# Editing a minibinder against RNA 3'-terminal-phosphate cyclase

The target is RNA 3'-terminal-phosphate cyclase (ATP) from Pseudomonadota.

Target sequence: MTTIANKPTTIIDGSKGEGGGQVLRTALSLSMLLNQPIEIKNIRAGRKKPGLKRQHLTCVLAAQQICDAQVTGAELDSQNITFVPDQVQAGEYEFKIGTAGSTVLVCQTILLPLALSGKASKVVPIMACHLL

Starting binder: DRKSRILKMDDDEFRDLVDGTLDSFKDEFGAEVDNDEAREFFRKLKEVFEEEFDDRREVLRTFRENLEKREREESN

In silico complex, binder last:
């Protein structure tokens, strides 16, 4: 059942808590789990260099890939994104990630959505880029 | 119905979900790679999930409030 197209968008304040990447990743993960469109505002607004950095952008793009999400604002330094998930697709995914730290953060973002994607999901290792 | 469960899941249930998911992922991944790098990856991944629980609770509250359209009290 597809209820995404007409759902109101949930507004997430990206400056809550420490105003870092955890709010972003958590919101993306829950958006996918709940099939709930979101807009994340004030992304890292209190930081010396606000907005999306490469590690955050990588997480947004990975989330977009596993659920064919419609995304706006997914670019470096953006302080606002919209994320409209479709269905999370169980499968085997390889993400080309530049650092081991970024690999951990991407896994944090997508692991539960993949695990709960509606049937016994195959959780795909993405460590192939780690060795760089 | 899955969405309803996620919206109502408490911290202990989330912890169990995360722990079970990580164990399954570790078993699958560990069979392919058995070295110090893999052990360090899982240690860091577990740490990052444990640090997220507080933020997850707060974000989940926001989802619940907006999804249930329970804005009657704060609309004025």
């Amino acid at each position: 059942m597809t209820t995404i197209a007409n759902k109101p968008t949930t507004i997430i304040d990206g400056s809550k808590g420490e105003g870092g990447g955890q709010v972003l990743r958590t919101a993306l993960s829950l958006s996918m789990l709940l099939n709930q469109p979101i807009e994340i505002k004030n992304i890292r607004a209190g930081r010396k260099k606000p907005g999306l950095k490469r590690q955050h952008l990588t997480c947004v793009l990975a989330a977009q890939q596993i659920c064919d999400a419609q995304v706006t604002g997914a670019e470096l330094d953006s302080q606002n994104i919209t994320f409209v998930p479709d269905q999370v697709q169980a499968g085997e995914y390889e993400f080309k990630i530049g650092t081991a730290g970024s690999t951990v953060l991407v896994c944090q973002t997508i692991l539960l959505p993949l695990a709960l994607s509606g049937k016994a999901s195959k959780v795909v290792p993405i460590m192939a880029c780690h060795l760089l | 119905d899955r969405k309803s469960r996620i919206l109502k899941m408490d911290d202990d249930e989330f912890r169990d979900l995360v722990d079970g998911t990580l164990d399954s992922f570790k078993d699958e991944f560990g069979a392919e790679v058995d070295n110090d790098e893999a052990r360090e990856f899982f240690r860091k991944l577990k740490e990052v999930f444990e640090e997220e629980f507080d933020d997850r609770r707060e974000v989940l509250r926001t989802f619940r409030e907006n999804l249930e359209k329970r804005e009657r009290e704060e609309s004025n």

All structures and changes in binding described here are computed, not measured.

## L17Y and V59F

Binder L17, in helix 2, rests against target L112 and L116; binder V59, in helix 3, meets target T26, A27 and L30. Given L17Y and V59F, the binder will likely bind far worse. The mutant cannot be placed reliably on the target. Either aromatic ring may be too bulky for its site, and the starting binder remains the working design.

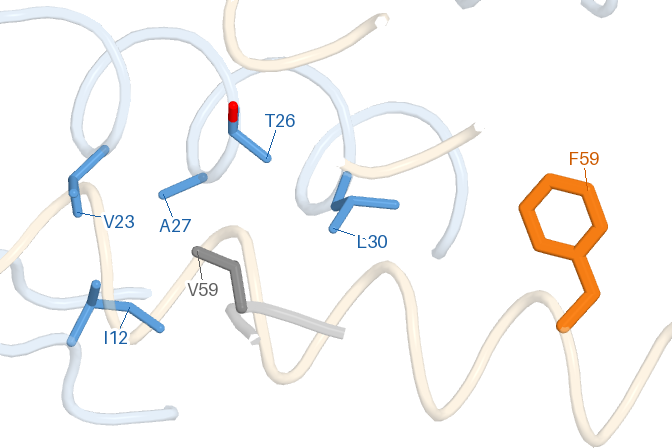
V59F, overlaid on the earlier pose near target T26, A27 and L30, with the old side chain gray, the new one orange and target residues blue. In every panel, a dashed line is a polar contact in that particular model; the discussion ignores those that don't recur across predictions.

## V48A and E52Q

In helix 3, V48 touches target V104 and Q108, while E52 hydrogen-bonds to target T26 and Q108. Following V48A and E52Q, predicted binding is essentially unaltered. A48 loses target V104, but its backbone still bonds to Q108 and adds Q22. Glutamine keeps the bond to target T26, which may explain the tolerance. Neither edit is kept.

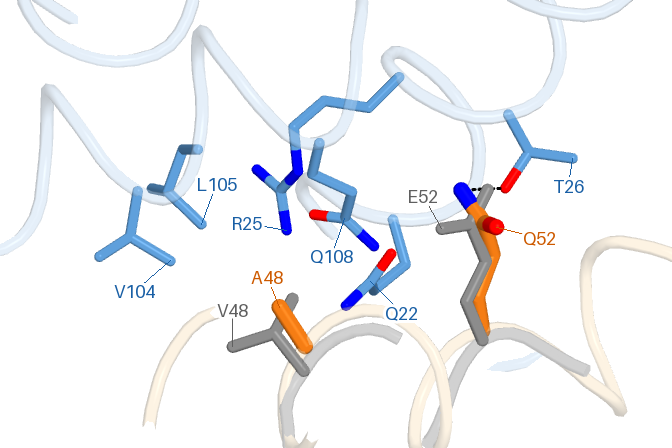
V48A and E52Q beside target Q22, T26, V104 and Q108.

## L17I and E52I

These edits replace the leucine against target L112 and L116 and the glutamate bonded to target T26 and Q108. Relative to the working design, they greatly weaken the predicted association. I17 reaches only target L116, with binder V18 taking up L112. I52 touches target T26 but cannot hydrogen-bond through its side chain, a plausible cost beside polar neighbours. Both are discarded.

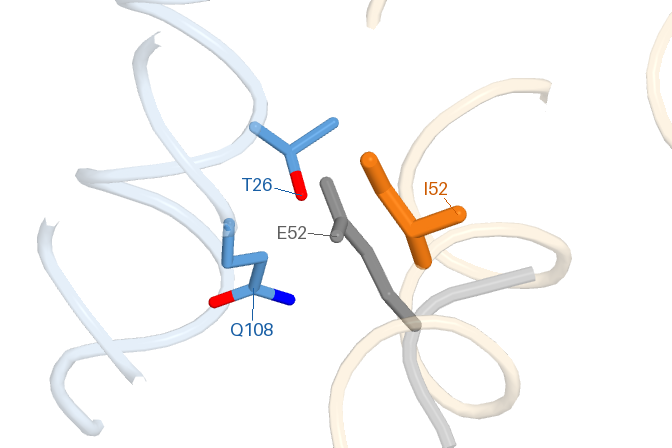
E52I beside target T26 and Q108.

## D55H and T62D

In helix 3, D55 grazes target Q22 and T26, and T62 lies against target I12. The predicted effect of D55H and T62D is reduced engagement, so neither is kept. H55 settles against target Q22, and D62 stays on I12. Pressing a carboxylate against that hydrophobic side chain is probably unfavorable, although the histidine may contribute.

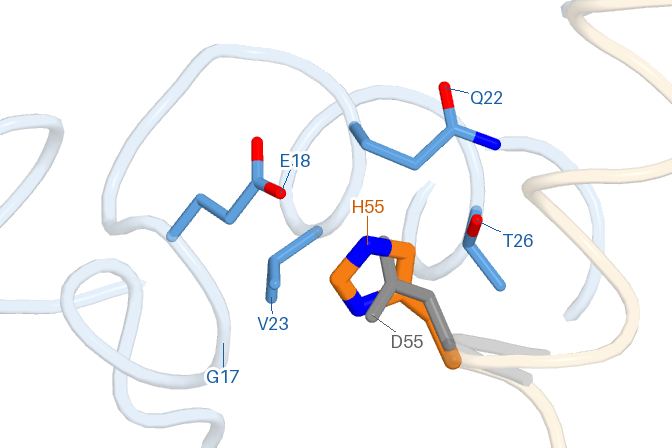
D55H near target Q22, V23 and T26.

## E37S and F41N

Also in helix 3, E37 brushes target L131, and F41 covers target T103, V104 and C107. With E37S and F41N, predicted binding holds steady. S37 makes no lasting contact, while N41 leaves the phenylalanine's patch and hydrogen-bonds to the backbone of target L131. That bond may offset the lost packing. The working design stands.

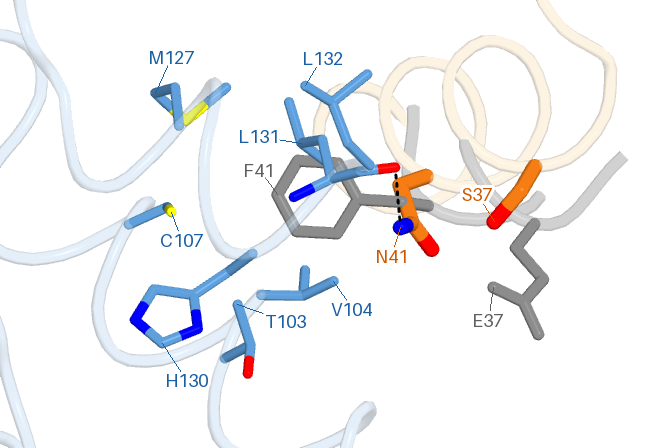
F41N and E37S near target T103, V104, C107 and L131.

## E52Y and L60R

Binder E52 bonds to target T26 and Q108, and L60, further along helix 3, touches target L30. A binder given E52Y and L60R will likely bind much worse. Both new residues keep those neighbours, but position 52 loses its hydrogen bonds and position 60 brings charge against a leucine. Binder R2 also loses its bond to target L116. Any of these could hurt, and the mutant is dropped.

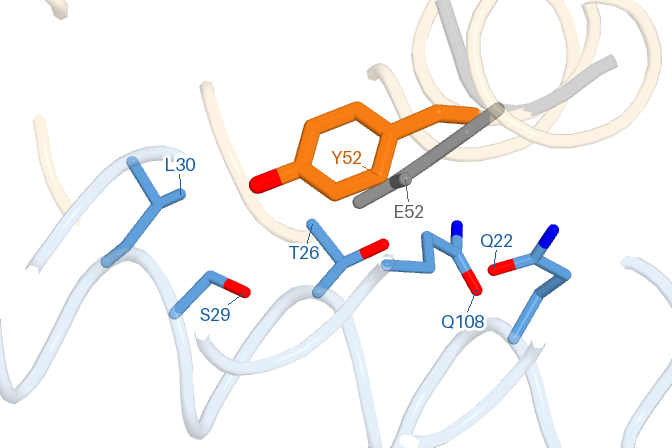
E52Y among target Q22, T26, L30 and Q108.

## F29M and F63A

F29, in helix 2, touches target P125 and M127. F63, in helix 3, nestles among target T10, L30, S31, L34, Q36 and I38. Following F29M and F63A, predicted binding is sharply reduced, and no dependable bound structure emerges. Alanine would leave the site around position 63 largely empty, a likely cause, though not one separated from F29M. Neither edit is retained.

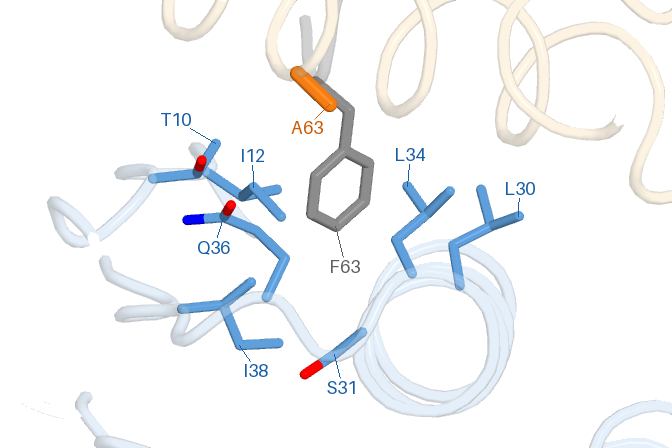
F63A among target T10, L30, L34 and I38.

## K3I and F63L

K3, in helix 1, touches target L34 and lies near the like charge of target K7; F63 fills the pocket between target T10 and L34. Relative to the working design, K3I and F63L weaken the predicted association and are set aside. I3 keeps target L34 without the repulsion, but L63 holds only target T10. Leucine, though hydrophobic, apparently cannot replace the broad ring.

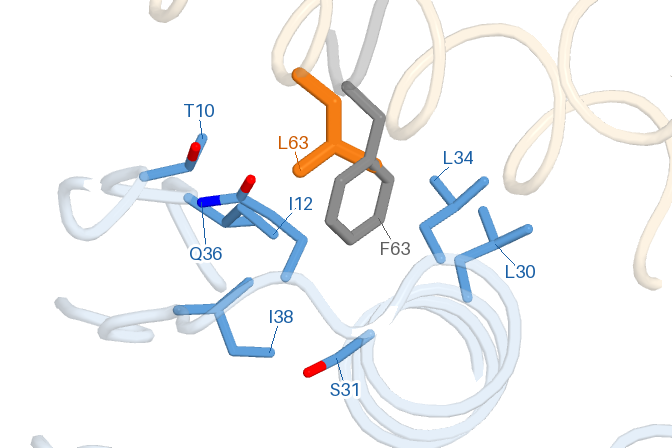
F63L among target T10, L30, L34 and I38.

## R56L and L67F

In helix 3, R56 leans on target T26, while L67 skims target L34 and Q36. The predicted effect of R56L and L67F is improved engagement, and this mutant becomes the working design. L56 touches target L30 as well as T26, whereas F67 has no stable target contact. Binder V18 also gains target L112, and F63 gains target I12. Extended hydrophobic packing by L56 is a reasonable explanation, but the edits are not tested apart.

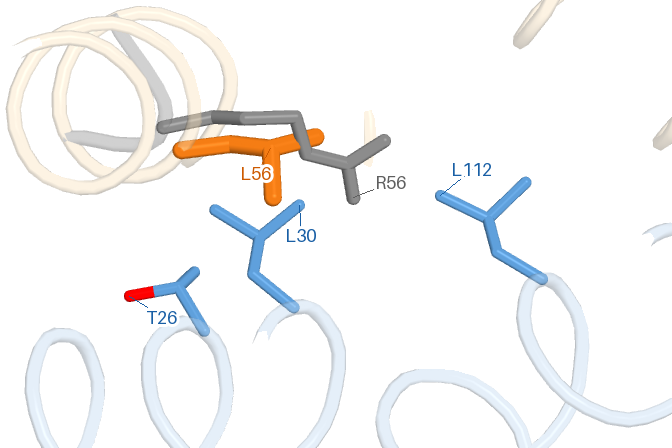
R56L near target T26, L30 and L112.

## F14L and K44R

F14, in helix 2, only grazes target L30; K44, in helix 3, touches target V104. With F14L and K44R, predicted binding improves, and both edits join the working design. R44 spans target A100 and V104, L14 has no persistent target contact, and binder V18 loses target L112. Arginine's longer reach may help, as might a subtler change in the binder's own packing around L14.

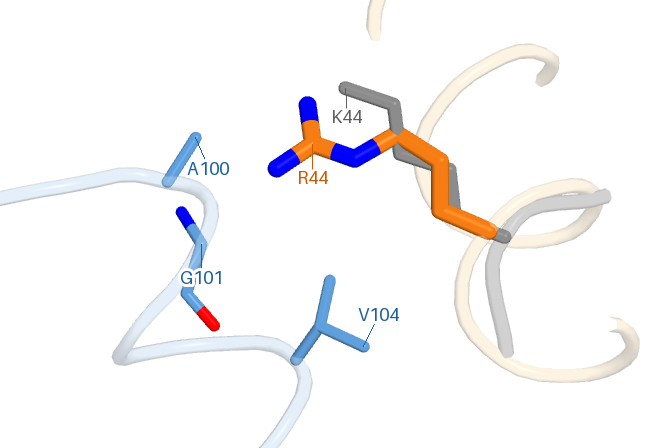
K44R beside target A100, G101 and V104.

## K3I and E58Y

Binder K3 still lies near target K7 and L34, while E58, in helix 3, has no regular target partner. Given K3I and E58Y, the binder will likely bind about as before. I3 keeps target L34, and Y58 lies against target K16 and V23 and hydrogen-bonds to the D13 backbone. These favorable-looking changes do not explain the flat result, and neither is kept. Tolerance of K3I here does point to F63L as the earlier liability.

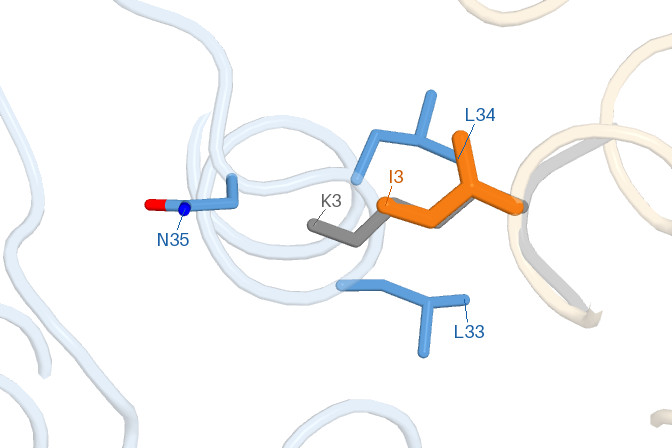
K3I beside target L33, L34 and N35.

## R2S and F63V

R2, in helix 1, hydrogen-bonds to the backbone of target L116, and F63 occupies its pocket. Following R2S and F63V, predicted binding falls steeply. S2 loses hold of the target, and V63 touches only target L34. Both side chains are probably too short for their former roles, and a new bond from binder N66 to target T10 does not compensate. The mutant is discarded.

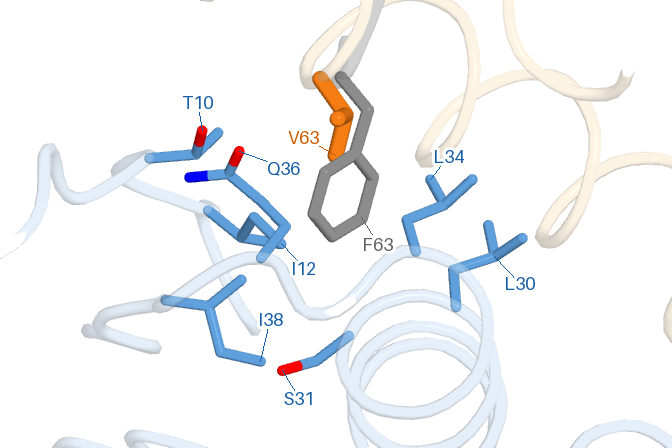
F63V among target T10, L30, L34 and I38.

## D55A and F67M

Binder D55 now rests on target Q22, and F67 lacks a stable partner. Relative to the working design, D55A and F67M leave the predicted association about the same. A55 still meets target Q22, and M67 just brushes target Q36. Neither the carboxylate nor the ring seems essential, but the edits are not adopted.

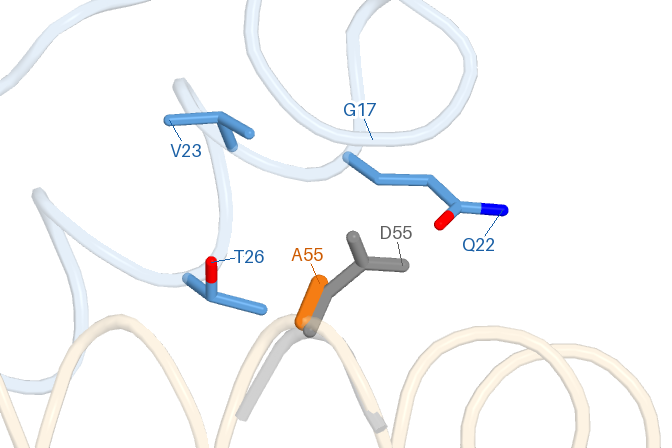
D55A near target Q22, V23 and T26.

## F63D and N66A

Binder F63 sits among target L30, L34 and I38, while N66, a turn further along, lightly touches target T10. The predicted effect of F63D and N66A is greatly reduced engagement, with no trustworthy placement on the target. Aspartate would both underfill the largely hydrophobic pocket and bury a charge there, making it the likelier cause. Both edits are dropped.

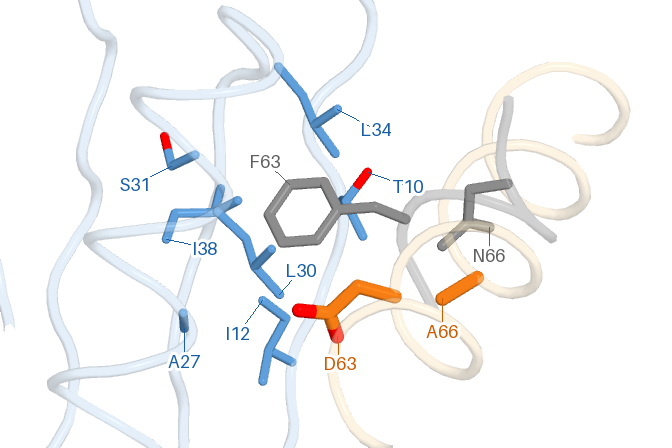
F63D and N66A near target T10, L30, L34 and I38.

## E58Y and N76Q

Neither E58 nor N76, at the binder's C terminus, makes lasting contact with the target. With E58Y and N76Q, predicted binding holds steady. Q76 stays free, while Y58 again reaches target K16, V23 and the D13 backbone. These contacts are reproducible but apparently add little, and the working design is unchanged.

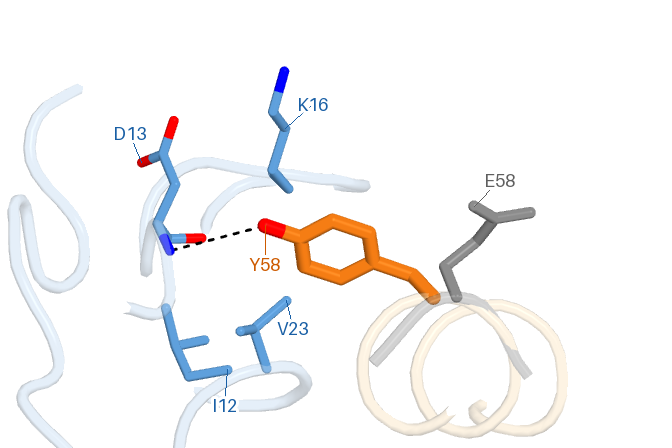
E58Y near target D13, K16 and V23.

## F29H and T62I

Binder F29 now touches target L131, and T62 lies against target I12. Given F29H and T62I, the binder will likely bind much as before, so neither is kept. H29 shifts to target V124, suggesting an adaptable edge of the interface. I62 stays on target I12, which seems to accept an uncharged, branched neighbour more readily than the earlier aspartate.

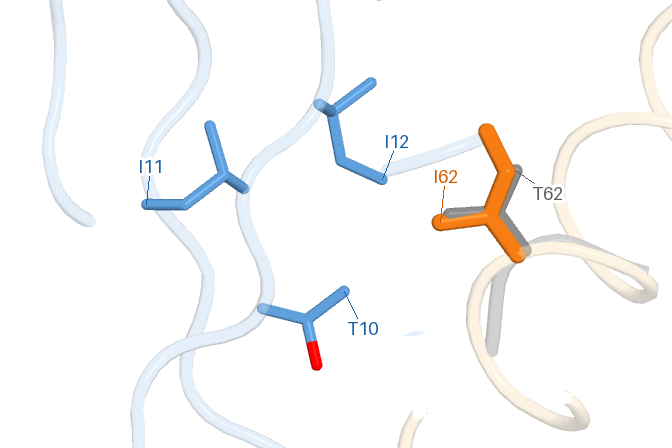
T62I beside target T10, I11 and I12.

## The resulting design

The best design carries F14L, K44R, R56L and L67F. It is predicted to bind far better than the starting binder, and its interface is modelled with confidence.

Final binder: DRKSRILKMDDDELRDLVDGTLDSFKDEFGAEVDNDEAREFFRRLKEVFEEEFDDLREVLRTFRENFEKREREESN

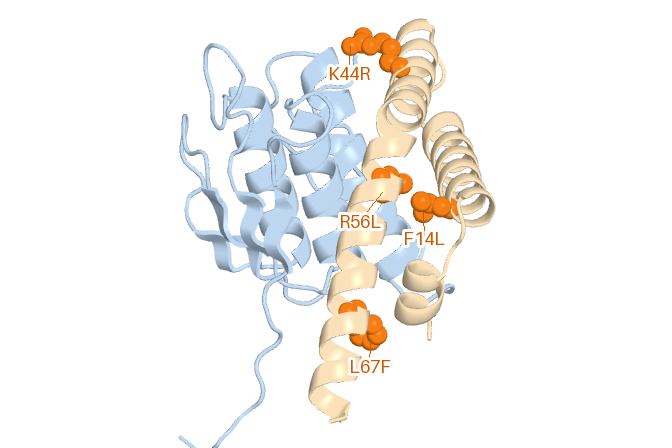
The final complex, with the target pale blue, the binder pale orange and the side chains that differ from the start as orange spheres.

## What this target wants

The predictions favor a largely hydrophobic binder face, with helix 3 making most of the contacts. The clearest preference is for phenylalanine at binder position 63, among target T10, L30, L34 and I38: every mutant with a smaller residue there fares worse. Nearby, aliphatic L56, V59 and L60 cover target L30. Binder L17, T21, F25, L45 and F49 meet the target helix running from V104 to L116.

Polar side chains suit the margins. Binder position 52 appears to need glutamate or glutamine, and in the final model E52 forms a salt bridge with target R25. Binder R2 bonds to the backbone of target L116, and R44 reaches target A100. Binder positions 3, 29, 41, 48, 55, 58 and 67 tolerate at least some substitution.

Because the edits come in pairs, individual effects remain inferences. With that limit, the predictions favor keeping L17 and V59, and avoiding a smaller residue at 63, isoleucine or tyrosine at 52, and charge at 60 or 62, against target L30 and I12.